Scientist: The target is a DUF2087 domain-containing protein from a Bacillota bacterium: MEKKEKVLQTFMPGGQVKAWPAKLSKQLVILDELARDFELGISYEEKEVNDIIANRYEDYCLVRRMFVDLGFMRRENGVYQLLPEQNWPTYVGEE

The starting binder is a nanobody: EVQLVESGGGVVQPGGSLRLSCVASRISLSNNFVAWYRQTPGNQRDWLATILSDGGTDYADSVKGRFTVSRDNAKNTVYLQMNSLRPEDTALYYCRDINTRYWGQGTLVTVSS

Backbone model:
């Protein structure tokens, strides 16, 4: 809780990503927060995914790719869907 | 308490038009990212249209040219103008303010002859 909040205060002040962290564990905190702009049970076209991410961070291509690669979303036939939170990577995660 | 309320739904014949409204209380929709979605029973919600913080708009291919999203800051309202309606447009229509992550309750549109 405190660790996540500090990362968000540093890298996402006011809900806007101001800097992309170098360390993966901090990147996962940011990605986790960005993923919360999306909802389960909605089919998203790529341009909407881009727009939602761009509302918070200009490098929407990076984030969109990481969402799929790291298991926040799946993509099928140009349609994106948020995955259940239990599937998401943990930022304290792997031993 | 923040609320978004959709209205303007109803029954219309194919080829007809409706204008939906999304009115906010306790938050300003000015400069907010607001999007419209729709849902049919047993299916996921589909994105339709977005009005961006700078006033730009984007549309799903299925509604482009028929639907127009706009904003009236004085009324704290986002509109979805739906023209050339088809039976497949029958759905529950929702607005969402992406900045605050709040949803409206939905307004039903039925397109039927």
């Amino acid at each position: 809780m405190e660790k996540k909040e500090k990362v968000l205060q540093t890298f996402m002040p006011g809900g806007q990503v101001k800097a992309w962290p170098a360390k993966l564990s901090k990147q996962l905190v940011i990605l986790d927060e960005l993923a919360r702009d999306f909802e389960l049970g909605i089919s998203y076209e790529e341009k909407e995914v881009n727009d939602i991410i761009a509302n918070r961070y200009e490098d929407y291509c990076l984030v969109r790719r990481m969402f799929v690669d790291l298991g926040f979303m799946r993509r099928e036939n140009g349609v994106y869907q948020l995955l259940p939170e239990q599937n998401w990577p943990t930022y304290v995660g792997e031993e | 308490e923040v609320q978004l309320v959709e209205s303007g739904g109803g029954v219309v014949q194919p080829g007809g038009s409706l204008r939906l409204s999304c009115v906010a209380s306790r938050i300003s929709l000015s400069n907010n990212f607001v999007a419209w979605y729709r849902q049919t029973p047993g299916n996921q919600r589909d994105w339709l249209a977005t009005i961006l913080s700078d006033g730009g708009t984007d549309y799903a291919d299925s509604v482009k040219g028929r639907f127009t999203v706009s904003r009236d800051n004085a009324k704290n309202t986002v509109y979805l103008q739906m023209n050339s309606l088809r039976p497949e447009d029958t759905a529950l229509y929702y607005c969402r303010d992406i900045n605050t992550r709040y949803w409206g309750q939905g307004t039903l549109v039925t397109v039927s002859s």

Where do they meet?

Colleague: All structures and outcomes here are computed predictions, so real binding may differ. Numbering runs sequentially along each chain, without an antibody scheme. The target's site comprises helical residues Arg36, Asp37, Lys47, Glu48, Asp51, Ile52, Ala54, Asn55 and Arg56, and loop residues Glu39, Gly41, Ile42, Ser43 and Glu45. The nanobody covers this rather acidic surface with its framework and all three CDR loops.

Scientist: The first trial is F33N+R101Y. In CDR1, Phe33 rests against target Asp51, Ile52 and Asn55. In CDR3, Arg101 forms salt bridges with target Glu33 and Asp37 and hydrogen bonds to the target backbone at Glu33 and Arg36. Would the pair hurt binding?

Colleague: Yes, it's predicted to hurt. The variant has no reliable pose, so its contacts are unknown. Losing the arginine's polar network may matter, but this trial can't separate the mutations.

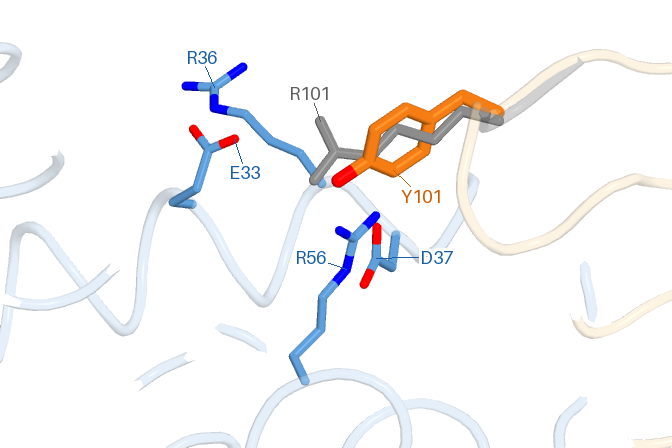
R101Y on the earlier pose beside target Glu33, Arg36, Asp37 and Arg56, with the old side chain gray, the new one orange and target residues blue. The close-ups each come from a single predicted structure, whose polar contacts are dashed; the discussion ignores those that don't recur across predictions.

Scientist: Leu52 in CDR2 lies against target Asp51. Is L52K a favourable change?

Colleague: Yes, it's predicted to be favourable, and it becomes the incumbent, the design that later mutations build on. Lys52 only grazes target Asp51, so the benefit may come from longer-range attraction to the acidic surface.

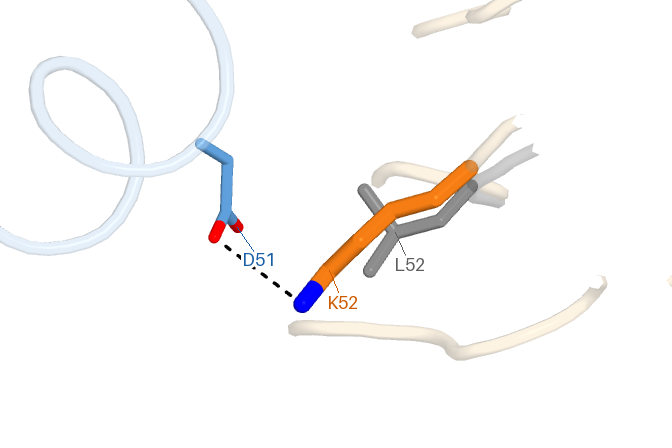
L52K beside target Asp51.

Scientist: In CDR3, Ile98 touches target Ile52, and Arg101 retains its salt bridges. I98D+R101P: keep or toss?

Colleague: Toss; predicted binding worsens sharply, with no dependable pose. Aspartate probably suits the hydrophobic contact poorly, and proline may distort the loop.

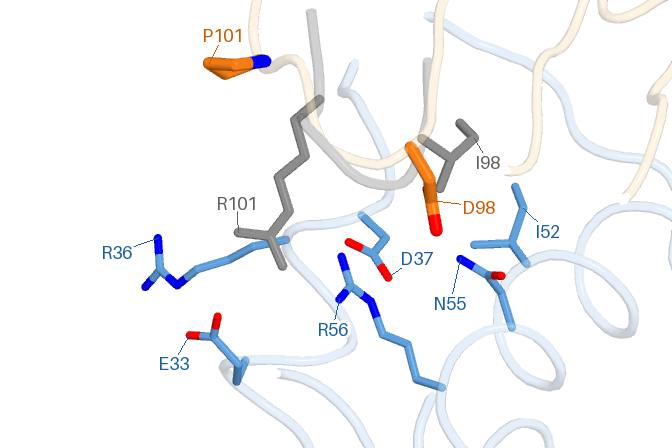
I98D+R101P on the earlier pose, with target Glu33, Asp37 and Ile52 among the neighbours.

Scientist: F33Y+R101T replaces the ring lying on target Asp51 and Asn55, along with that salt-bridging arginine. How does it compare with the incumbent?

Colleague: It's expected to bind far more weakly, and its placement is uncertain. Threonine probably can't reach the arginine's partners, though tyrosine's added hydroxyl could also interfere.

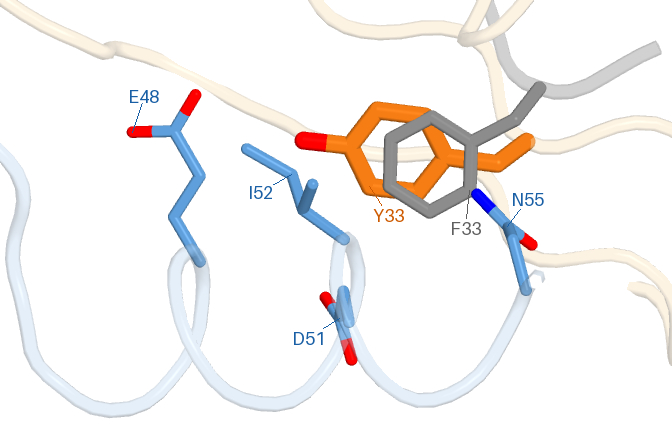
F33Y among target Glu48, Asp51, Ile52 and Asn55.

Scientist: Binder Ser53 has no steady target contact, while Ile98 meets target Ile52. Would S53L+I98N hurt?

Colleague: Yes, it should hurt badly, and no trustworthy pose emerges. I suspect the polar amide facing target Ile52, but can't exclude S53L.

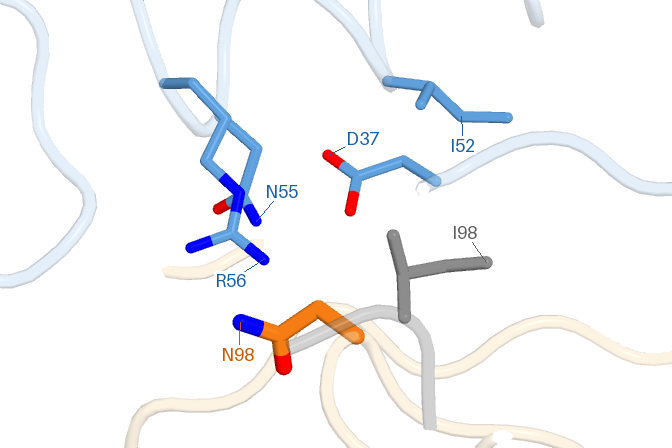
I98N on the earlier pose, near target Asp37, Ile52, Asn55 and Arg56.

Scientist: Binder Lys52 only brushes target Asp51. Could you say whether K52V is favourable?

Colleague: It's predicted to be unfavourable, and the new contacts are unclear. Valine and leucine both trail lysine here, which supports a role for positive charge.

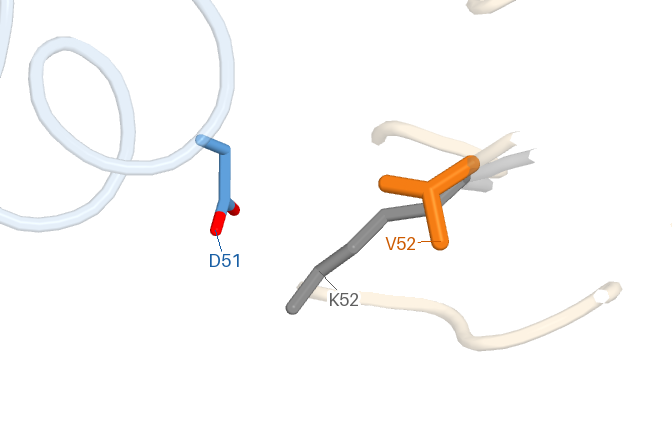
K52V beside target Asp51.

Scientist: Arg96 in CDR3 hydrogen-bonds to the target's Asp37 backbone and pairs with its Glu39, while Ile98 contacts target Ile52. Keep or toss R96K+I98R?

Colleague: Toss; modelled binding is much worse, without a settled pose. Lysine may not reproduce arginine's hydrogen-bond geometry, and position 98 may reject charge. An acidic target doesn't necessarily welcome more positive charge.

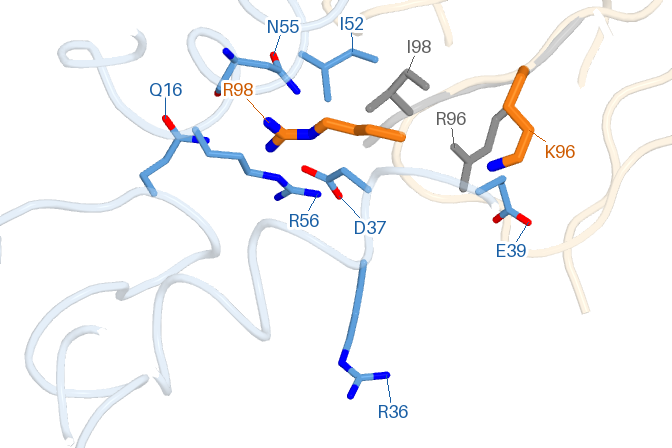
R96K+I98R on the earlier pose, with target residues including Asp37, Glu39 and Ile52.

Scientist: Binder Tyr59 makes a backbone hydrogen bond to target Lys47. Describe how Y59H binds relative to the incumbent.

Colleague: It should bind about equally, so the incumbent stays. His59 has only a glancing contact with target Lys47, and binder Arg101 loses its bond to the target's Glu33 backbone. Neither bond seems decisive.

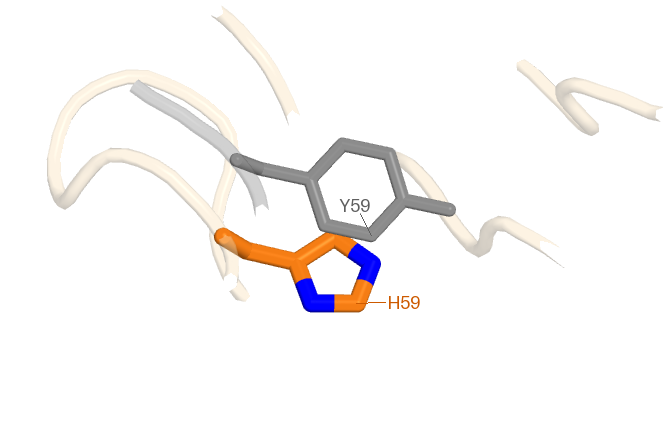
Y59H, with no target residue close enough to draw.

Scientist: Would F33K+R101K hurt? It replaces the ring against target Asp51 and Asn55 and the arginine bridging to target Glu33 and Asp37.

Colleague: Yes, a large loss is predicted, and the variant can't be placed reliably. Keeping the charge at 101 doesn't protect this pair; the arginine's shape, the ring's packing or both may be missed.

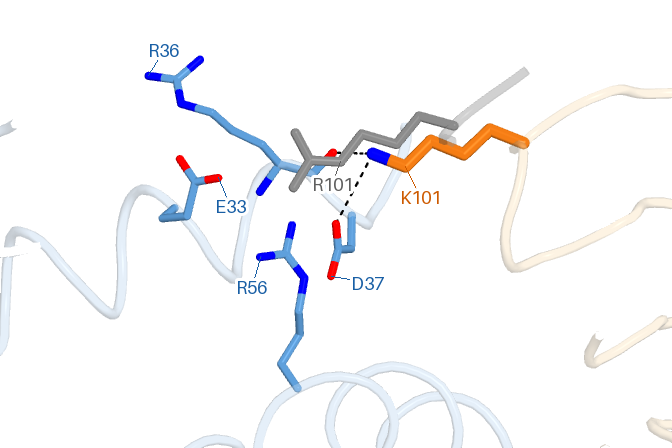
R101K near target Glu33, Arg36, Asp37 and Arg56.

Scientist: Asp58 in CDR2 touches the like-charged target Asp51, and Asn99 in CDR3 makes a backbone hydrogen bond to target Arg56. Is D58W+N99S favourable?

Colleague: No, it's computed to be strongly unfavourable. There's no firm pose to inspect. Bulky tryptophan might crowd the target helix, although its effect isn't isolated.

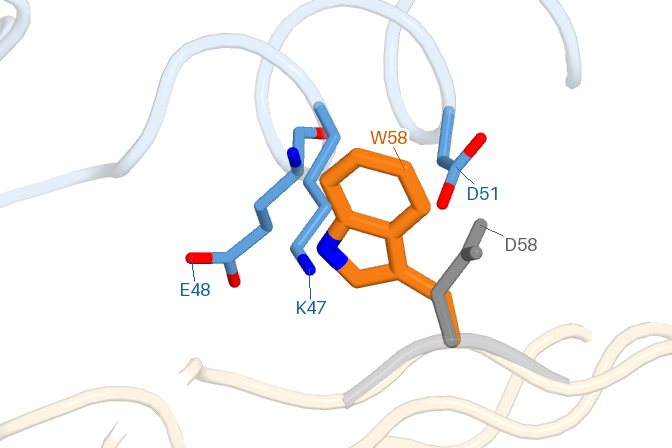
D58W on the earlier pose, beside target Lys47, Glu48 and Asp51.

Scientist: D58K alone reverses that charge next to target Asp51. Keep or toss?

Colleague: Toss; predicted binding falls steeply, leaving no credible pose. The contacts don't explain this, since an apparent repulsion is removed. Nearby target Lys47 might repel the new lysine.

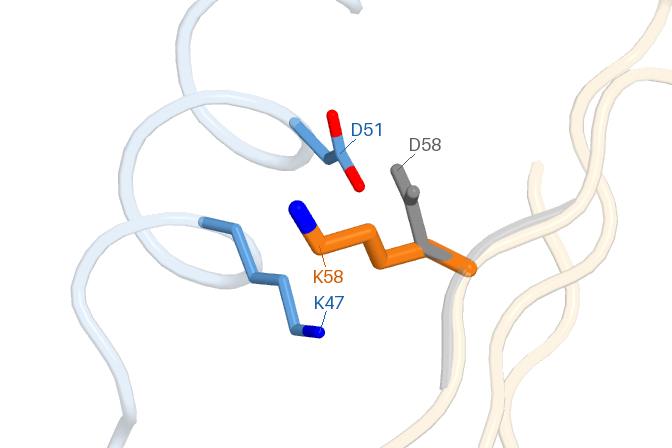
D58K on the earlier pose, with target Lys47 and Asp51.

Scientist: F33Q+R101W puts an amide where the ring meets target Asp51 and Asn55, and an indole where arginine makes its salt bridges. How does it compare?

Colleague: It should bind much more weakly than the incumbent. Its contacts are unresolved, but the rigid indole may fit poorly, or glutamine may pack less well.

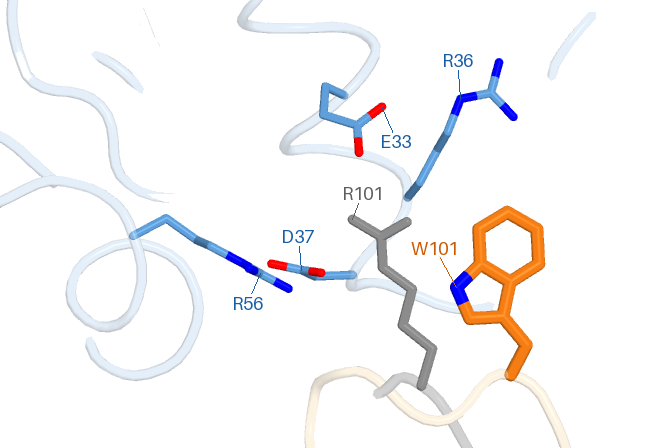
R101W on the earlier pose, near target Glu33, Arg36, Asp37 and Arg56.

Scientist: F33N+Y59H changes the ring on target Asp51 and Asn55, and the tyrosine whose backbone bonds to target Lys47. Would that hurt?

Colleague: No, the prediction shows no real effect, and the incumbent stays. Asn33 hydrogen-bonds to the target's Asp51 backbone and touches its Asn55. Binder Trp47 and Thr50 gain hydrogen bonds to target Glu48, while binder Tyr37 stops packing there. These changes may balance out. Since Y59H alone is neutral, F33N seems tolerated here, which casts suspicion on R101Y in the first trial.

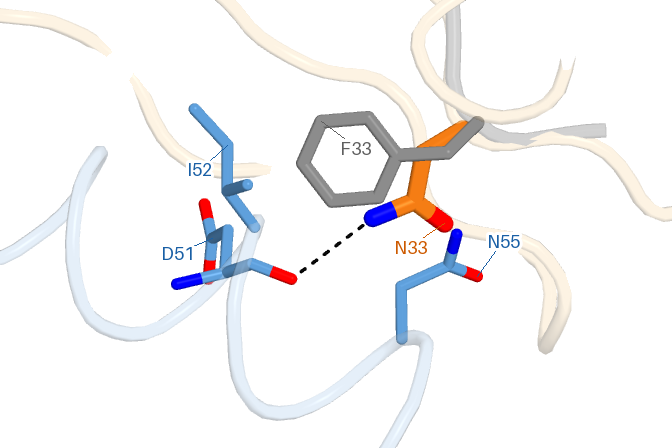
F33N beside target Asp51, Ile52 and Asn55.

Scientist: Asn32 in CDR1 has no stable target contact, and Ile98 rests on target Ile52. Is N32R+I98L favourable?

Colleague: Yes, it's predicted to be highly favourable, and both mutations join Lys52 in the incumbent. Leu98 packs against target Asn55 and makes a backbone hydrogen bond to it, while Arg32 finds no steady partner. The binder loses Phe33's packing on target Asp51, Tyr37's on target Glu48, and Arg96's bond to target Asp37. Leucine may fit the helix better, and arginine may add distant attraction, but neither can take sole credit.

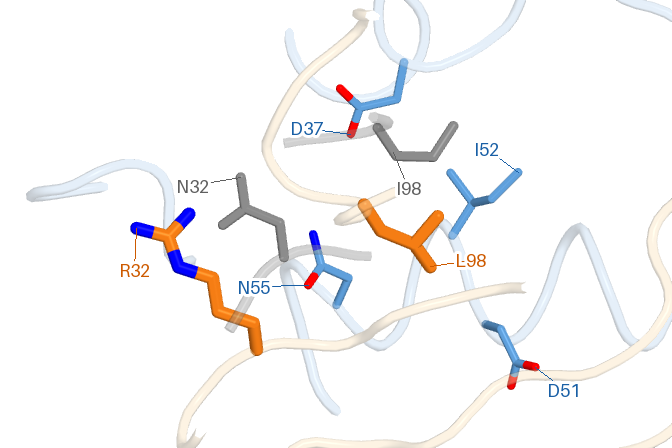
N32R+I98L with target Asp37, Asp51, Ile52 and Asn55.

Scientist: Binder Asn99 now hydrogen-bonds to target Asn55 and Arg56. Arg101 bonds to the target's Arg36 backbone and pairs with its Asp37, but sits near its like-charged Arg56. N99S+R101L: keep or toss?

Colleague: Keep; predicted binding improves, making this the incumbent. Ser99 preserves both hydrogen bonds, and Leu101 lies against target Glu39. Binder Tyr37 regains its packing on target Glu48, and Leu98 reaches target Ile52. New packing and reduced repulsion may outweigh the lost salt bridge, so arginine is replaceable in this setting.

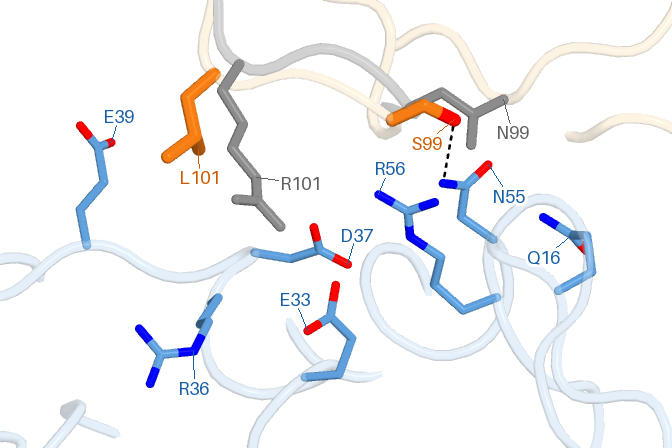
N99S+R101L with target residues including Arg36, Asp37, Glu39, Asn55 and Arg56.

Scientist: L101G removes the side chain touching target Glu39. Describe its binding against the incumbent's.

Colleague: It's expected to be weaker. Gly101 makes no lasting contact. Binder Tyr37 and Leu98 lose packing on target Glu48 and Asp51 respectively, and Ser99 loses its bond to target Arg56. Leucine probably helps steady the loop as well as touching the target.

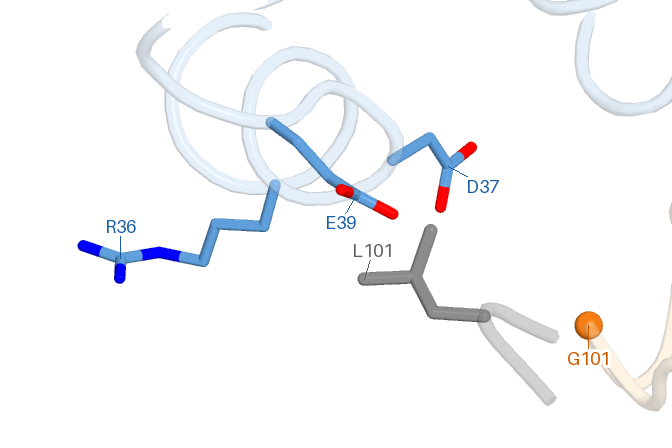
L101G near target Arg36, Asp37 and Glu39.

Scientist: Binder Leu98 nestles against target Asp51, Ile52 and Asn55, with a backbone bond to the last. Would L98K hurt?

Colleague: Yes, it's predicted to hurt severely, with no convincing pose. This single mutation supports what the paired aspartate, asparagine and arginine substitutions suggest: position 98 prefers a hydrophobic side chain.

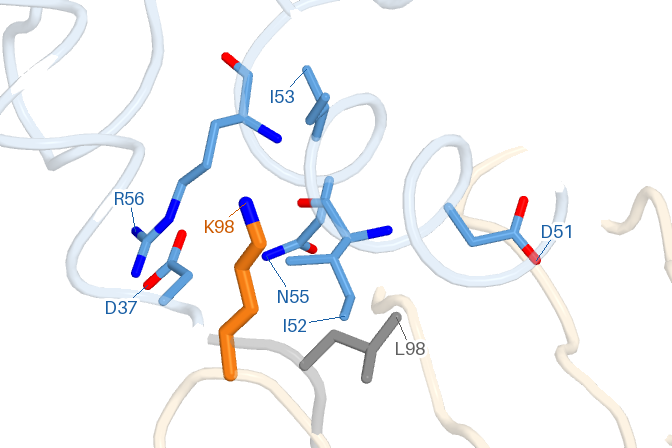
L98K on the earlier pose, with target residues including Asp51, Ile52 and Asn55.

Scientist: In the incumbent, Arg96 again hydrogen-bonds to the target's Asp37 backbone. Is R96I favourable?

Colleague: No, the prediction is very unfavourable, and the pose is uncertain. Isoleucine's side chain can't donate that bond. Together with the earlier pair containing R96K, this suggests that arginine's reach and geometry matter.

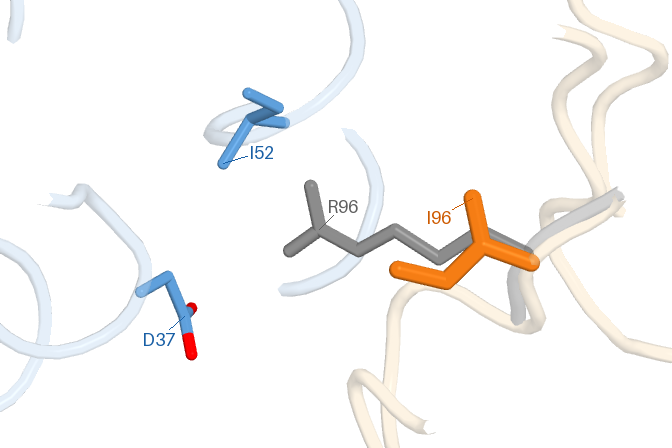
R96I on the earlier pose, near target Asp37 and Ile52.

Scientist: Binder Phe33 now lies on target Ala54 and Asn55, and Ser99 bonds to target Asn55 and Arg56. Keep or toss F33N+S99T?

Colleague: Toss; computed binding is far worse, and no clear pose remains. Threonine's extra methyl may crowd the loop, or Asn33, tolerated earlier, may not suit the altered interface.

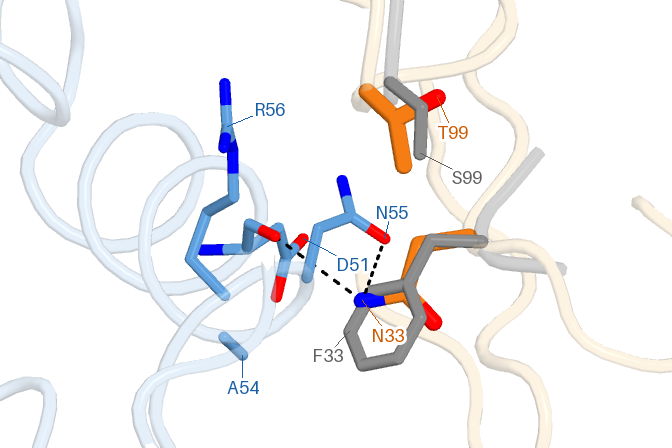
F33N+S99T with target Asp51, Ala54, Asn55 and Arg56.

Scientist: Which design is best overall?

Colleague: The one carrying N32R+L52K+I98L+N99S+R101L. It has a confidently modelled interface and is predicted to bind far better than the start: EVQLVESGGGVVQPGGSLRLSCVASRISLSNRFVAWYRQTPGNQRDWLATIKSDGGTDYADSVKGRFTVSRDNAKNTVYLQMNSLRPEDTALYYCRDLSTLYWGQGTLVTVSS

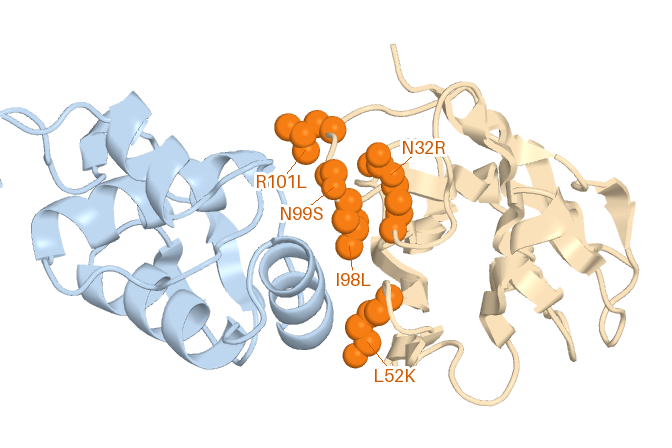
The final complex, with the target pale blue, the binder pale orange and side chains that differ from the start as orange spheres.

Scientist: So what does this target want from a binder?

Colleague: The predictions favour a closely fitted CDR3. Arg96 reaches the target's Asp37 backbone, hydrophobic Leu98 covers target Asp51, Ile52 and Asn55, small polar Ser99 bonds to target Asn55 and Arg56, and Leu101 rests on target Glu39. Single mutations support the choices at 96, 98 and 101, whereas Ser99 and Arg32 are supported only in pairs.

Elsewhere on the binder, they favour lysine at 52 and aspartate at 58, with phenylalanine the safest choice at 33. The framework contributes Tyr37 against target Glu48, Gln44 against target Ile42 and Ser43, Trp47 across target Glu45, Lys47 and Glu48, and Asp61 paired with target Lys47, though no trial tests these.

The predictions argue against polar or charged side chains at 98, replacing Arg96, glycine at 101, and lysine or probably tryptophan at 58. Despite the site's acidity, added positive charge is expected to help only in particular places, so judge each position by its packing and all its neighbours.